Fitting an antibody Fv to an acidic site on a DUF2958 protein

The site on this DUF2958 domain-containing protein from Campylobacterota posed a mixed chemical problem: aromatic side chains on its strands lay among aspartates, glutamates and polar loops. A binder had to cover the nonpolar surface without stripping water from charged groups and leaving them unpaired. All structures and binding outcomes here were predicted by computation, and none came from an experiment.

Target sequence: MSKLIPQTLRSNIPDLCETEGSTNPLCHVKLFTPDSNWTWFIIEFSKADAKTCYGYVQGMDSELGYFTLEELESIHGPLGLAIERDISFTPTPLAQIKKDEHESR

Starting Fv: VH: EVQLVQSGAEVKKPGESLKISCKGSGYTSRNAFYGWVRQMPGKGLEWMGDILLFASLPYYSEKFKVQVTISADKSISTAYLQWSSLKASDTAMYYCARTEDRREREYLYWGQGTLVTVSS VL: DIVMTQTPLSLSVTPGQPASISCRSSQSLVGNNGRSRLHWYLQKPGQSPQLLIYEVSNRYEGVPDRFSGSGSGTDFTLKISRVEAEDVGVYYCMQASGFLYTFGQGTKVEIK

This is the structural model for those sequences.
Amino acid sequence: MSKLIPQTLRSNIPDLCETEGSTNPLCHVKLFTPDSNWTWFIIEFSKADAKTCYGYVQGMDSELGYFTLEELESIHGPLGLAIERDISFTPTPLAQIKKDEHESR
Amino acid sequence: EVQLVQSGAEVKKPGESLKISCKGSGYTSRNAFYGWVRQMPGKGLEWMGDILLFASLPYYSEKFKVQVTISADKSISTAYLQWSSLKASDTAMYYCARTEDRREREYLYWGQGTLVTVSS
Amino acid sequence: DIVMTQTPLSLSVTPGQPASISCRSSQSLVGNNGRSRLHWYLQKPGQSPQLLIYEVSNRYEGVPDRFSGSGSGTDFTLKISRVEAEDVGVYYCMQASGFLYTFGQGTKVEIK
């Protein structure tokens, strides 16, 4: 079981496709590379397989898409550091995430 | 160019197992769902389910969820539809279809179909 | 499951005349973003289905402008302004609102 999303948070995250009509869904979890500039904001988490996510990914480009906790656990940055969860992150609307990204550029 | 190539026609007897395939060529988005659609002889299209290929995460229509297994091998961009025990009523054309990298989830690409005939 | 009901189930049209196909859903297809994931497909004789119209009214690349889609909520319409011989086949609406999809029964269009 991945430590990237604690069990205490999982029940509050919508299942896959539950936010497919929303123009501004909440991002519930922020994961990031401590030694590079990649960030994953989790919007939906699959109750069926407990590994597949839908979210907003900031890297070379920023885009919405699917990814898995298994894949994230295999990723190490240039200094060999694993992906971490931002424990200070509180659920934040996607539009605010995009606004914050734009202003920091 | 995206093409979906399905495995060839099958003639089977009731009780036999079967696994048919749908292989995508060209670029395949990590967000692509591969769907399976049944068309019984002389009948309309029925959505059976789909799979998020990258994650091997299937979704089933209620009617089909205990009758078939949908699976994937992402290393070769292939989705599968499988029966453990075929029935004569499984005689049909089976299409695969794939979404593009969009959340609207329309089926943009379609395979040529696999005809499955189940008879004694 | 959302039930999609098409009318008519069969349509015989004189070449050059218009055709209209209705599709009704058992519940609203309007998402929170105001869009409806209602798509139209054509299956020509002996062929695989092909996309015609996505999200109610958007013609897919290469689809002639004699095809148009309209509607909202639960009621949707596909129109062919002048039916041609190449338009023969079965037309299906499909809803993709959520993660479970549903086709209508199909409308067979033939030339008189």

Residues are numbered sequentially along each chain, not by an antibody convention. In the starting model, heavy-chain N31, F33 and L52 gathered around target Y66, while heavy-chain R30, R103 and R105 formed salt bridges with target E71, E44 and E20, respectively. Each mutant was made from, and compared with, the best design up to that point, called the baseline.

Mutant 1. Changing F to N at heavy-chain position 54 and N to Q at light-chain position 32 was predicted to make binding much weaker. The phenylalanine, in CDR-H2, had rested against target E71, whereas the CDR-L1 asparagine had only grazed target G21. The mutant could not be placed reliably on the target. Loss of nonpolar surface at position 54 was a plausible cause, but neither mutation was tested alone.

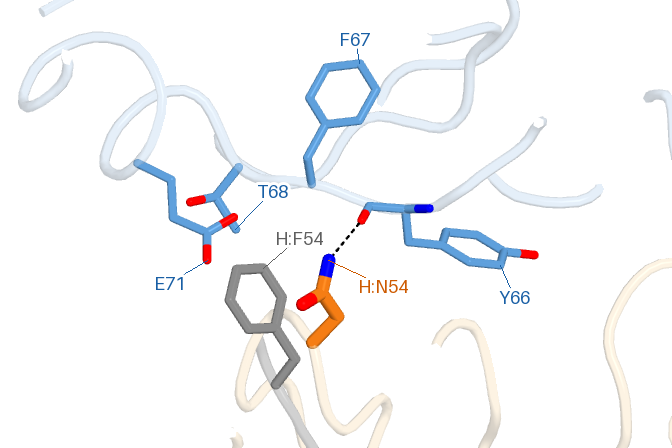
F to N at heavy-chain position 54 near target Y66, F67, T68 and E71, with the old side chain gray, the new one orange and target residues blue. Dashes in these pictures mark polar contacts in a single prediction; the text goes by what most predictions agree on, which may be fewer bonds.

Mutant 2. The predicted outcome of N to Y at heavy-chain position 31 with Y to F at heavy-chain position 59 was a large loss of binding. N31, in CDR-H1, had lain against target Y66 and hydrogen-bonded to its backbone, while Y59, in CDR-H2, had scarcely reached target L16. No dependable complex emerged. A bulky ring may have been unable to take over the asparagine's role, though either mutation could have contributed.

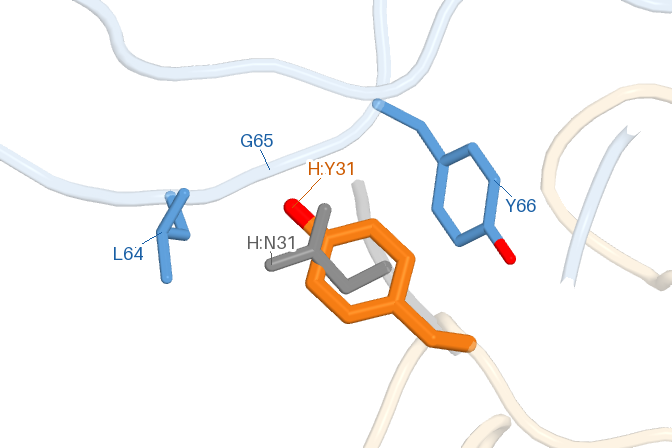
N to Y at heavy-chain position 31, with target L64, G65 and Y66.

Mutant 3. With R to Y at heavy-chain position 30 and R to E at heavy-chain position 105, computed affinity fell far below the baseline. These arginines, in CDR-H1 and CDR-H3, had paired with target E71 and E20. The mutant had no well-defined binding mode, perhaps because it gave up both positive charges and brought a carboxylate toward an acidic surface.

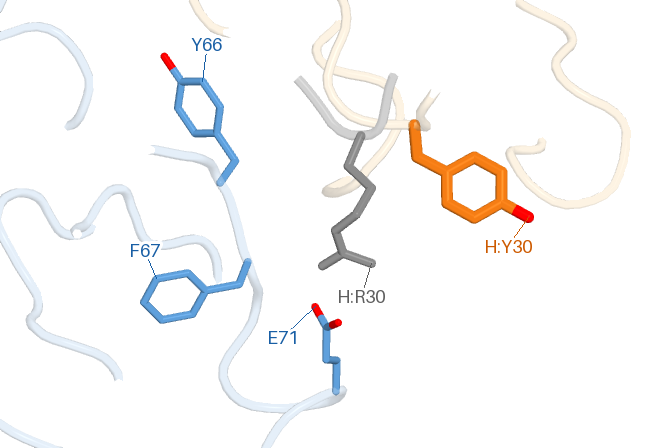
R to Y at heavy-chain position 30, laid onto the earlier design's pose, with target Y66, F67 and E71.

Mutant 4. Introducing A to N at heavy-chain position 55 was expected to weaken binding greatly. The alanine's methyl group, in CDR-H2, had sat against target T52. With asparagine there, the model found no convincing arrangement, which suggested too little room for an amide. The starting design remained the baseline.

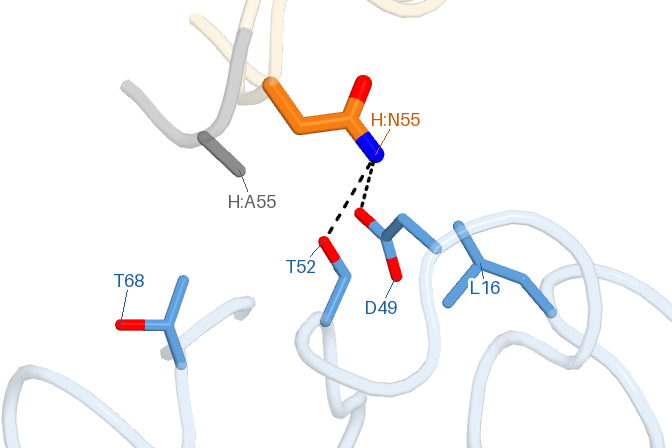
A to N at heavy-chain position 55, with target L16, D49, T52 and T68.

Mutant 5. The modelled outcome of F to K at light-chain position 99 was a gain in binding. The phenylalanine, in CDR-L3, had leaned on target C17. Lysine preserved that contact and added a salt bridge to target D15, while heavy-chain F54 gained contact with target Y66. A hydrocarbon stem ending in a positive charge apparently suited this acidic loop, and the mutation was carried forward.

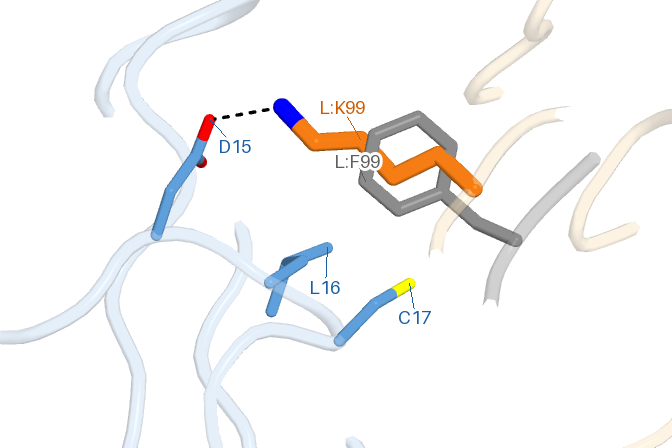
F to K at light-chain position 99, with target D15, L16 and C17.

Mutant 6. With F to W at heavy-chain position 33, predicted affinity rose above the baseline. This CDR-H1 side chain still lay against target Y66, but now also hydrogen-bonded to it and reached target L16. The indole offered a broader face and an NH donor, either of which may have helped. This mutant became the baseline.

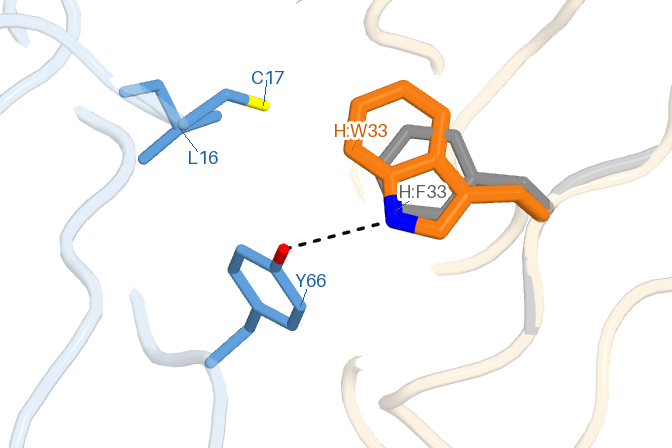
F to W at heavy-chain position 33, with target L16, C17 and Y66.

Mutant 7. Adding F to L at heavy-chain position 54 and A to S at heavy-chain position 55 was predicted to tighten binding. Leucine covered target Y66, F67 and T68, as the phenylalanine had in the baseline. Serine hydrogen-bonded to target T52, perhaps fitting where the larger asparagine had not. Meanwhile, heavy-chain R102 took over from R103 at target E44 and Y54, and heavy-chain W33 lost its hydrogen bond. The gain could not be assigned to either mutation, and both were kept.

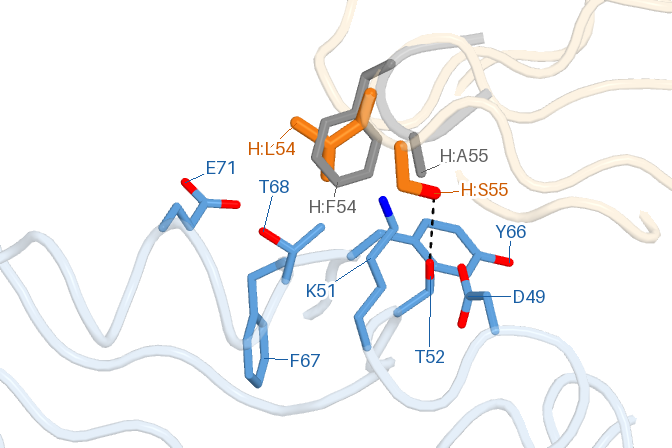
F to L at heavy-chain position 54 and A to S at 55, with target residues including T52, Y66, F67 and T68.

Mutant 8. The computed outcome of N to D at light-chain position 33 was a loss of binding. This CDR-L1 residue kept its backbone-to-backbone hydrogen bond with target G21, but lost its side-chain bond to that backbone and its contact with target T23. Aspartate lacks the amide donor and adds negative charge near an acidic loop, which probably explained the loss.

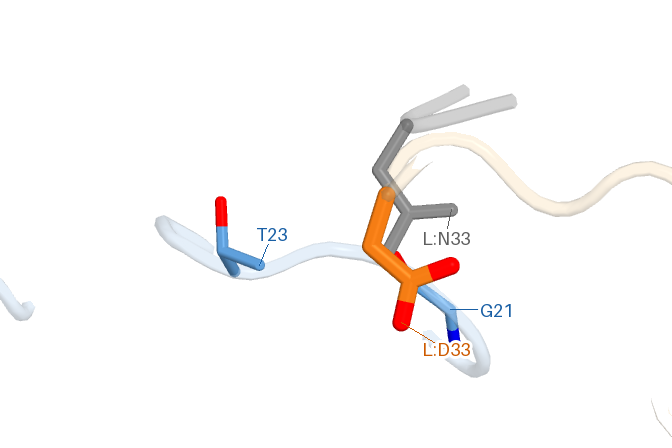
N to D at light-chain position 33, with target G21 and T23.

Mutant 9. With L to V at heavy-chain position 57, modelled affinity dropped sharply. The CDR-H2 leucine had lain across target D49 and T52, whereas valine met A48 and D49 and no longer reached T52. Both side chains are nonpolar, so length and branching seemed to matter here.

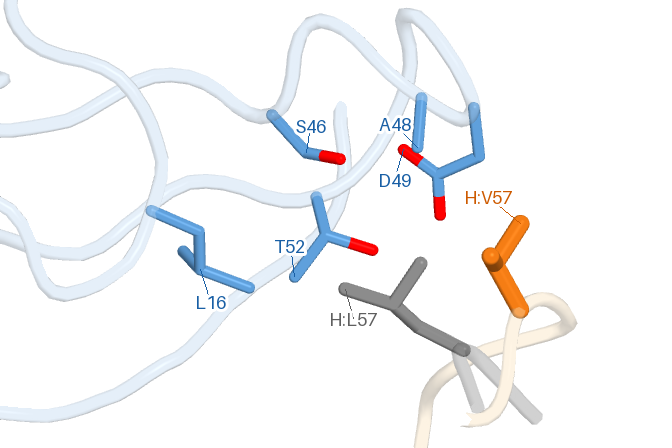
L to V at heavy-chain position 57, with target residues including A48, D49 and T52.

Mutant 10. Combining L to S at heavy-chain position 57 with K to N at light-chain position 99 was expected to make binding much weaker. Serine left target T52 and only brushed A48 and D49. Asparagine traded the salt bridge with target D15 for hydrogen bonds to D15 and the L16 backbone, and touched C17. Those contacts apparently could not replace the lost packing and charge pairing, whose separate costs were unresolved.

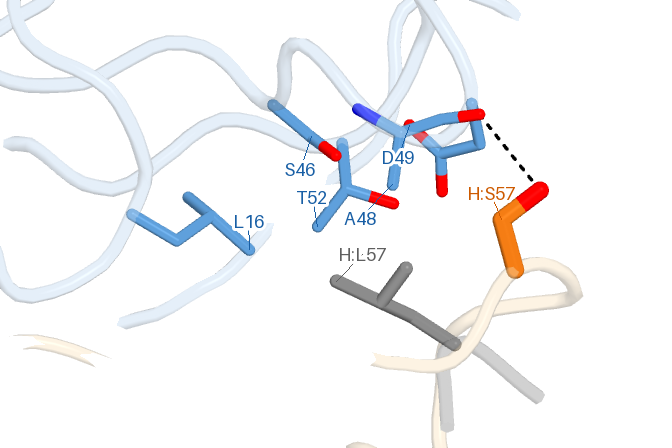
L to S at heavy-chain position 57, with target residues including A48, D49 and T52.

Mutant 11. The predicted result of N to D at heavy-chain position 31 with L to V at heavy-chain position 57 was a large loss of binding. Aspartate stayed against target Y66 but lost the hydrogen bond to its backbone, and valine again missed target T52. Since valine alone had been very costly, this said little about position 31.

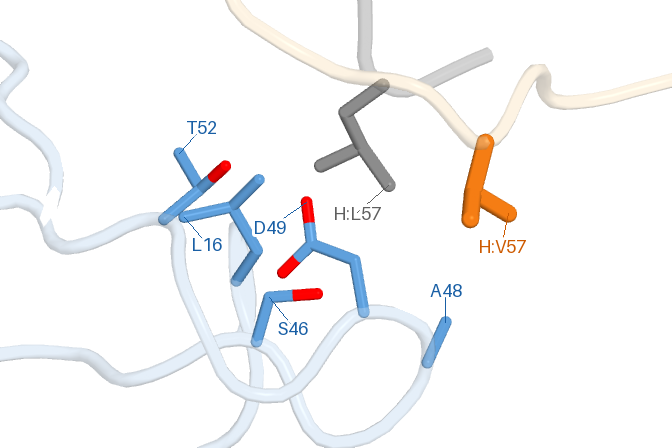
L to V at heavy-chain position 57, with target L16, S46, A48, D49 and T52.

Mutant 12. With R to F at heavy-chain position 30, computed affinity decreased relative to the baseline. Arginine had paired with target E71 and hydrogen-bonded to the Y66 backbone, whereas phenylalanine found no lasting contact. The bridge from heavy-chain R102 to target E44 also disappeared. Position 30 seemed to call for a long, positively charged donor.

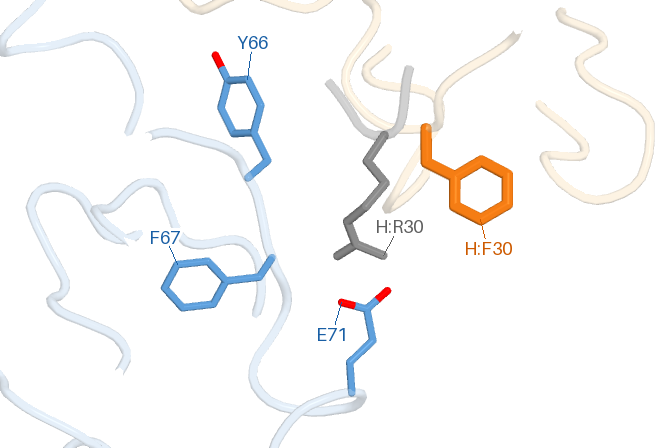
R to F at heavy-chain position 30, with target Y66, F67 and E71.

Mutant 13. Changing L to K at heavy-chain position 57 was predicted to weaken binding greatly. Lysine touched target A48 in place of D49 and T52, and formed no salt bridge with D49. The Fv shifted, separating heavy-chain S55 from its hydrogen-bond partner, target T52, and breaking the bridge from heavy-chain R102 to target E44. A nearby acid was evidently not enough to make a positive charge useful.

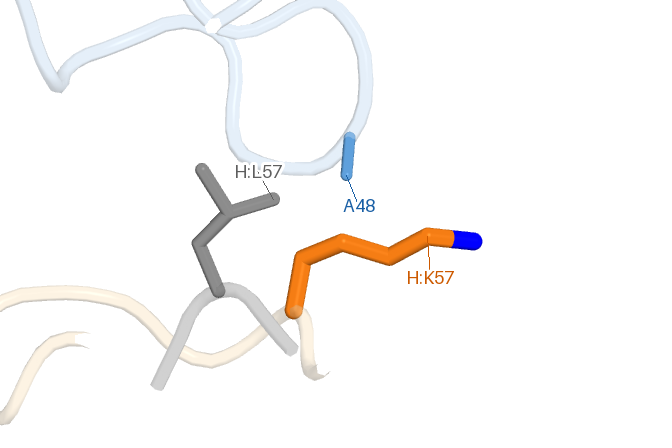
L to K at heavy-chain position 57 beside target A48, with the old binder laid onto the new pose.

Mutant 14. The modelled outcome of N to D at heavy-chain position 31 with E to M at heavy-chain position 106 was a large loss of binding. Aspartate lost the hydrogen bond to the target Y66 backbone and hardly touched that residue. Position 106, in CDR-H3, had no persistent target contact before or after. Suspicion therefore fell on the missing amide, although an indirect effect of methionine remained possible.

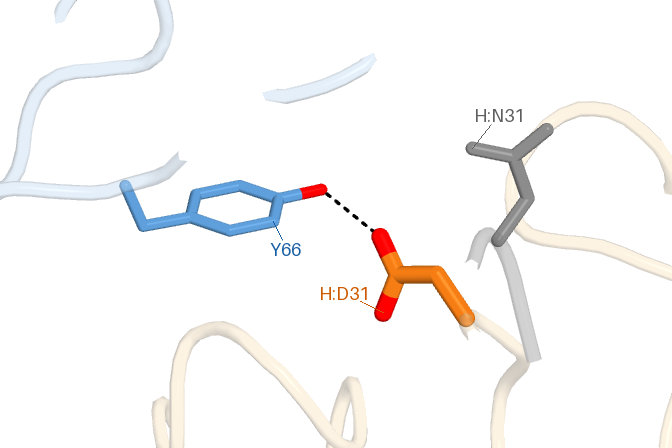
N to D at heavy-chain position 31 beside target Y66, with the old binder laid onto the new pose.

Mutant 15. With L to W at heavy-chain position 52, predicted affinity fell steeply. This CDR-H2 leucine had pressed against target Y66, and the mutant gave no trustworthy pose. The indole was probably too large for the space around a tyrosine already flanked by heavy-chain W33 and L54.

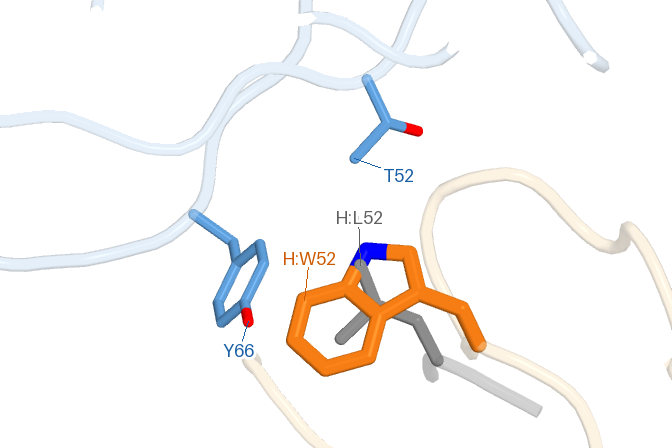
L to W at heavy-chain position 52, with target T52 and Y66.

Mutant 16. Introducing Y to N at heavy-chain position 59 was expected to make binding weaker. Tyrosine had only skimmed target L16 and C17, and asparagine still skimmed C17, so direct contacts explained little. Heavy-chain W33 exchanged target L16 for C17, hinting that the tyrosine had helped to position it.

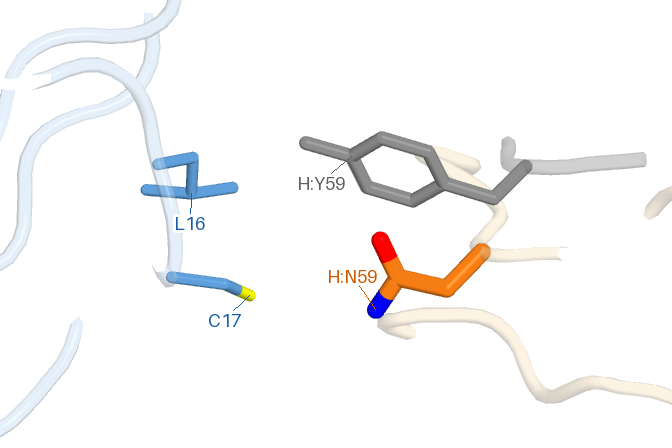
Y to N at heavy-chain position 59, with target L16 and C17.

Mutant 17. The computed result of L to R at heavy-chain position 57 was a large loss of binding. Arginine left target D49 and T52 for contact with A48 and a salt bridge to D15. The Fv moved, heavy-chain W33 came off target L16, and heavy-chain S55 lost its hydrogen bond to target T52. The new charge pair seemed to come at the expense of the surrounding fit.

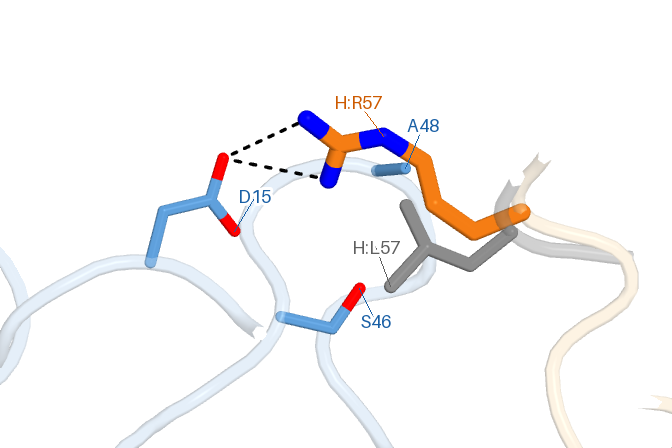
L to R at heavy-chain position 57 near target D15, S46 and A48, with the old binder laid onto the new pose.

Mutant 18. With R to M at heavy-chain position 103, predicted affinity roughly matched the baseline, which was retained. The CDR-H3 arginine had bonded to target Y66 through its own backbone, while methionine only grazed target E20 and Y54. Heavy-chain E104 lost contact with target C17 and E20, but heavy-chain R105 gained a salt bridge to E20. That may have compensated, and with heavy-chain R102 serving target E44, the charge at 103 seemed dispensable.

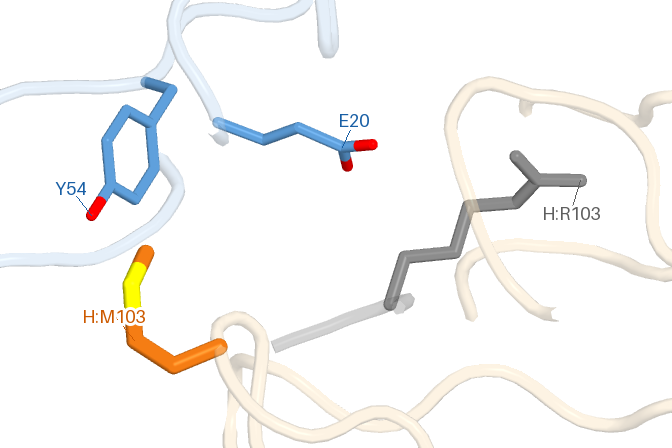
R to M at heavy-chain position 103 near target E20 and Y54, with the old binder laid onto the new pose.

The best design overall was mutant 7, predicted to bind far better than the start, with a confidently modelled interface. It carried F to K at light-chain position 99 and, in the heavy chain, F to W at position 33, F to L at position 54 and A to S at position 55.

Final Fv: VH: EVQLVQSGAEVKKPGESLKISCKGSGYTSRNAWYGWVRQMPGKGLEWMGDILLLSSLPYYSEKFKVQVTISADKSISTAYLQWSSLKASDTAMYYCARTEDRREREYLYWGQGTLVTVSS VL: DIVMTQTPLSLSVTPGQPASISCRSSQSLVGNNGRSRLHWYLQKPGQSPQLLIYEVSNRYEGVPDRFSGSGSGTDFTLKISRVEAEDVGVYYCMQASGKLYTFGQGTKVEIK

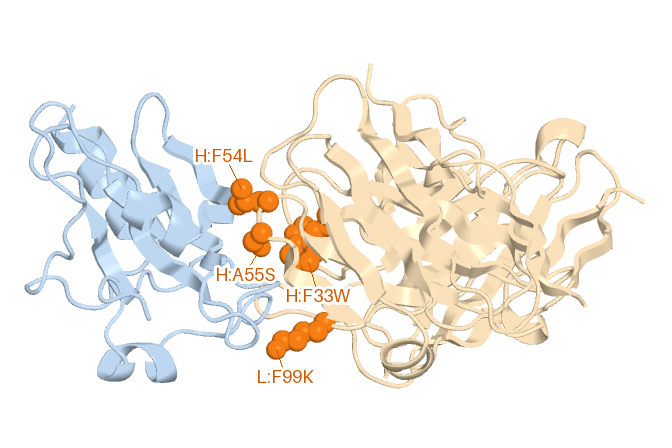
The whole final complex, with the target pale blue, the binder pale orange and side chains that differ from the start as orange spheres.

The predictions favored a closely fitted cluster around target Y66: tryptophan at heavy-chain position 33, leucines at 52 and 54, and probably an amide donor at 31, although 31 and 54 were never changed alone. Beside target T52, they favored a small side chain such as serine at heavy-chain position 55 and leucine at 57, where every mutant with a shorter or charged replacement fared far worse.

Around that center, the models favored positive charges that reached target acids without moving the Fv: heavy-chain R30 for E71 and light-chain K99 for D15. Heavy-chain R102 and light-chain R37 also paired with target E44 and E20 in the final model, but neither was mutated. Asparagine was preferred to aspartate at light-chain position 33, and tyrosine to asparagine at heavy-chain position 59. The predictions argued against crowding heavy-chain positions 52 and 55, replacing backbone-binding amides with carboxylates, and giving up well-fitted nonpolar packing for an extra charge.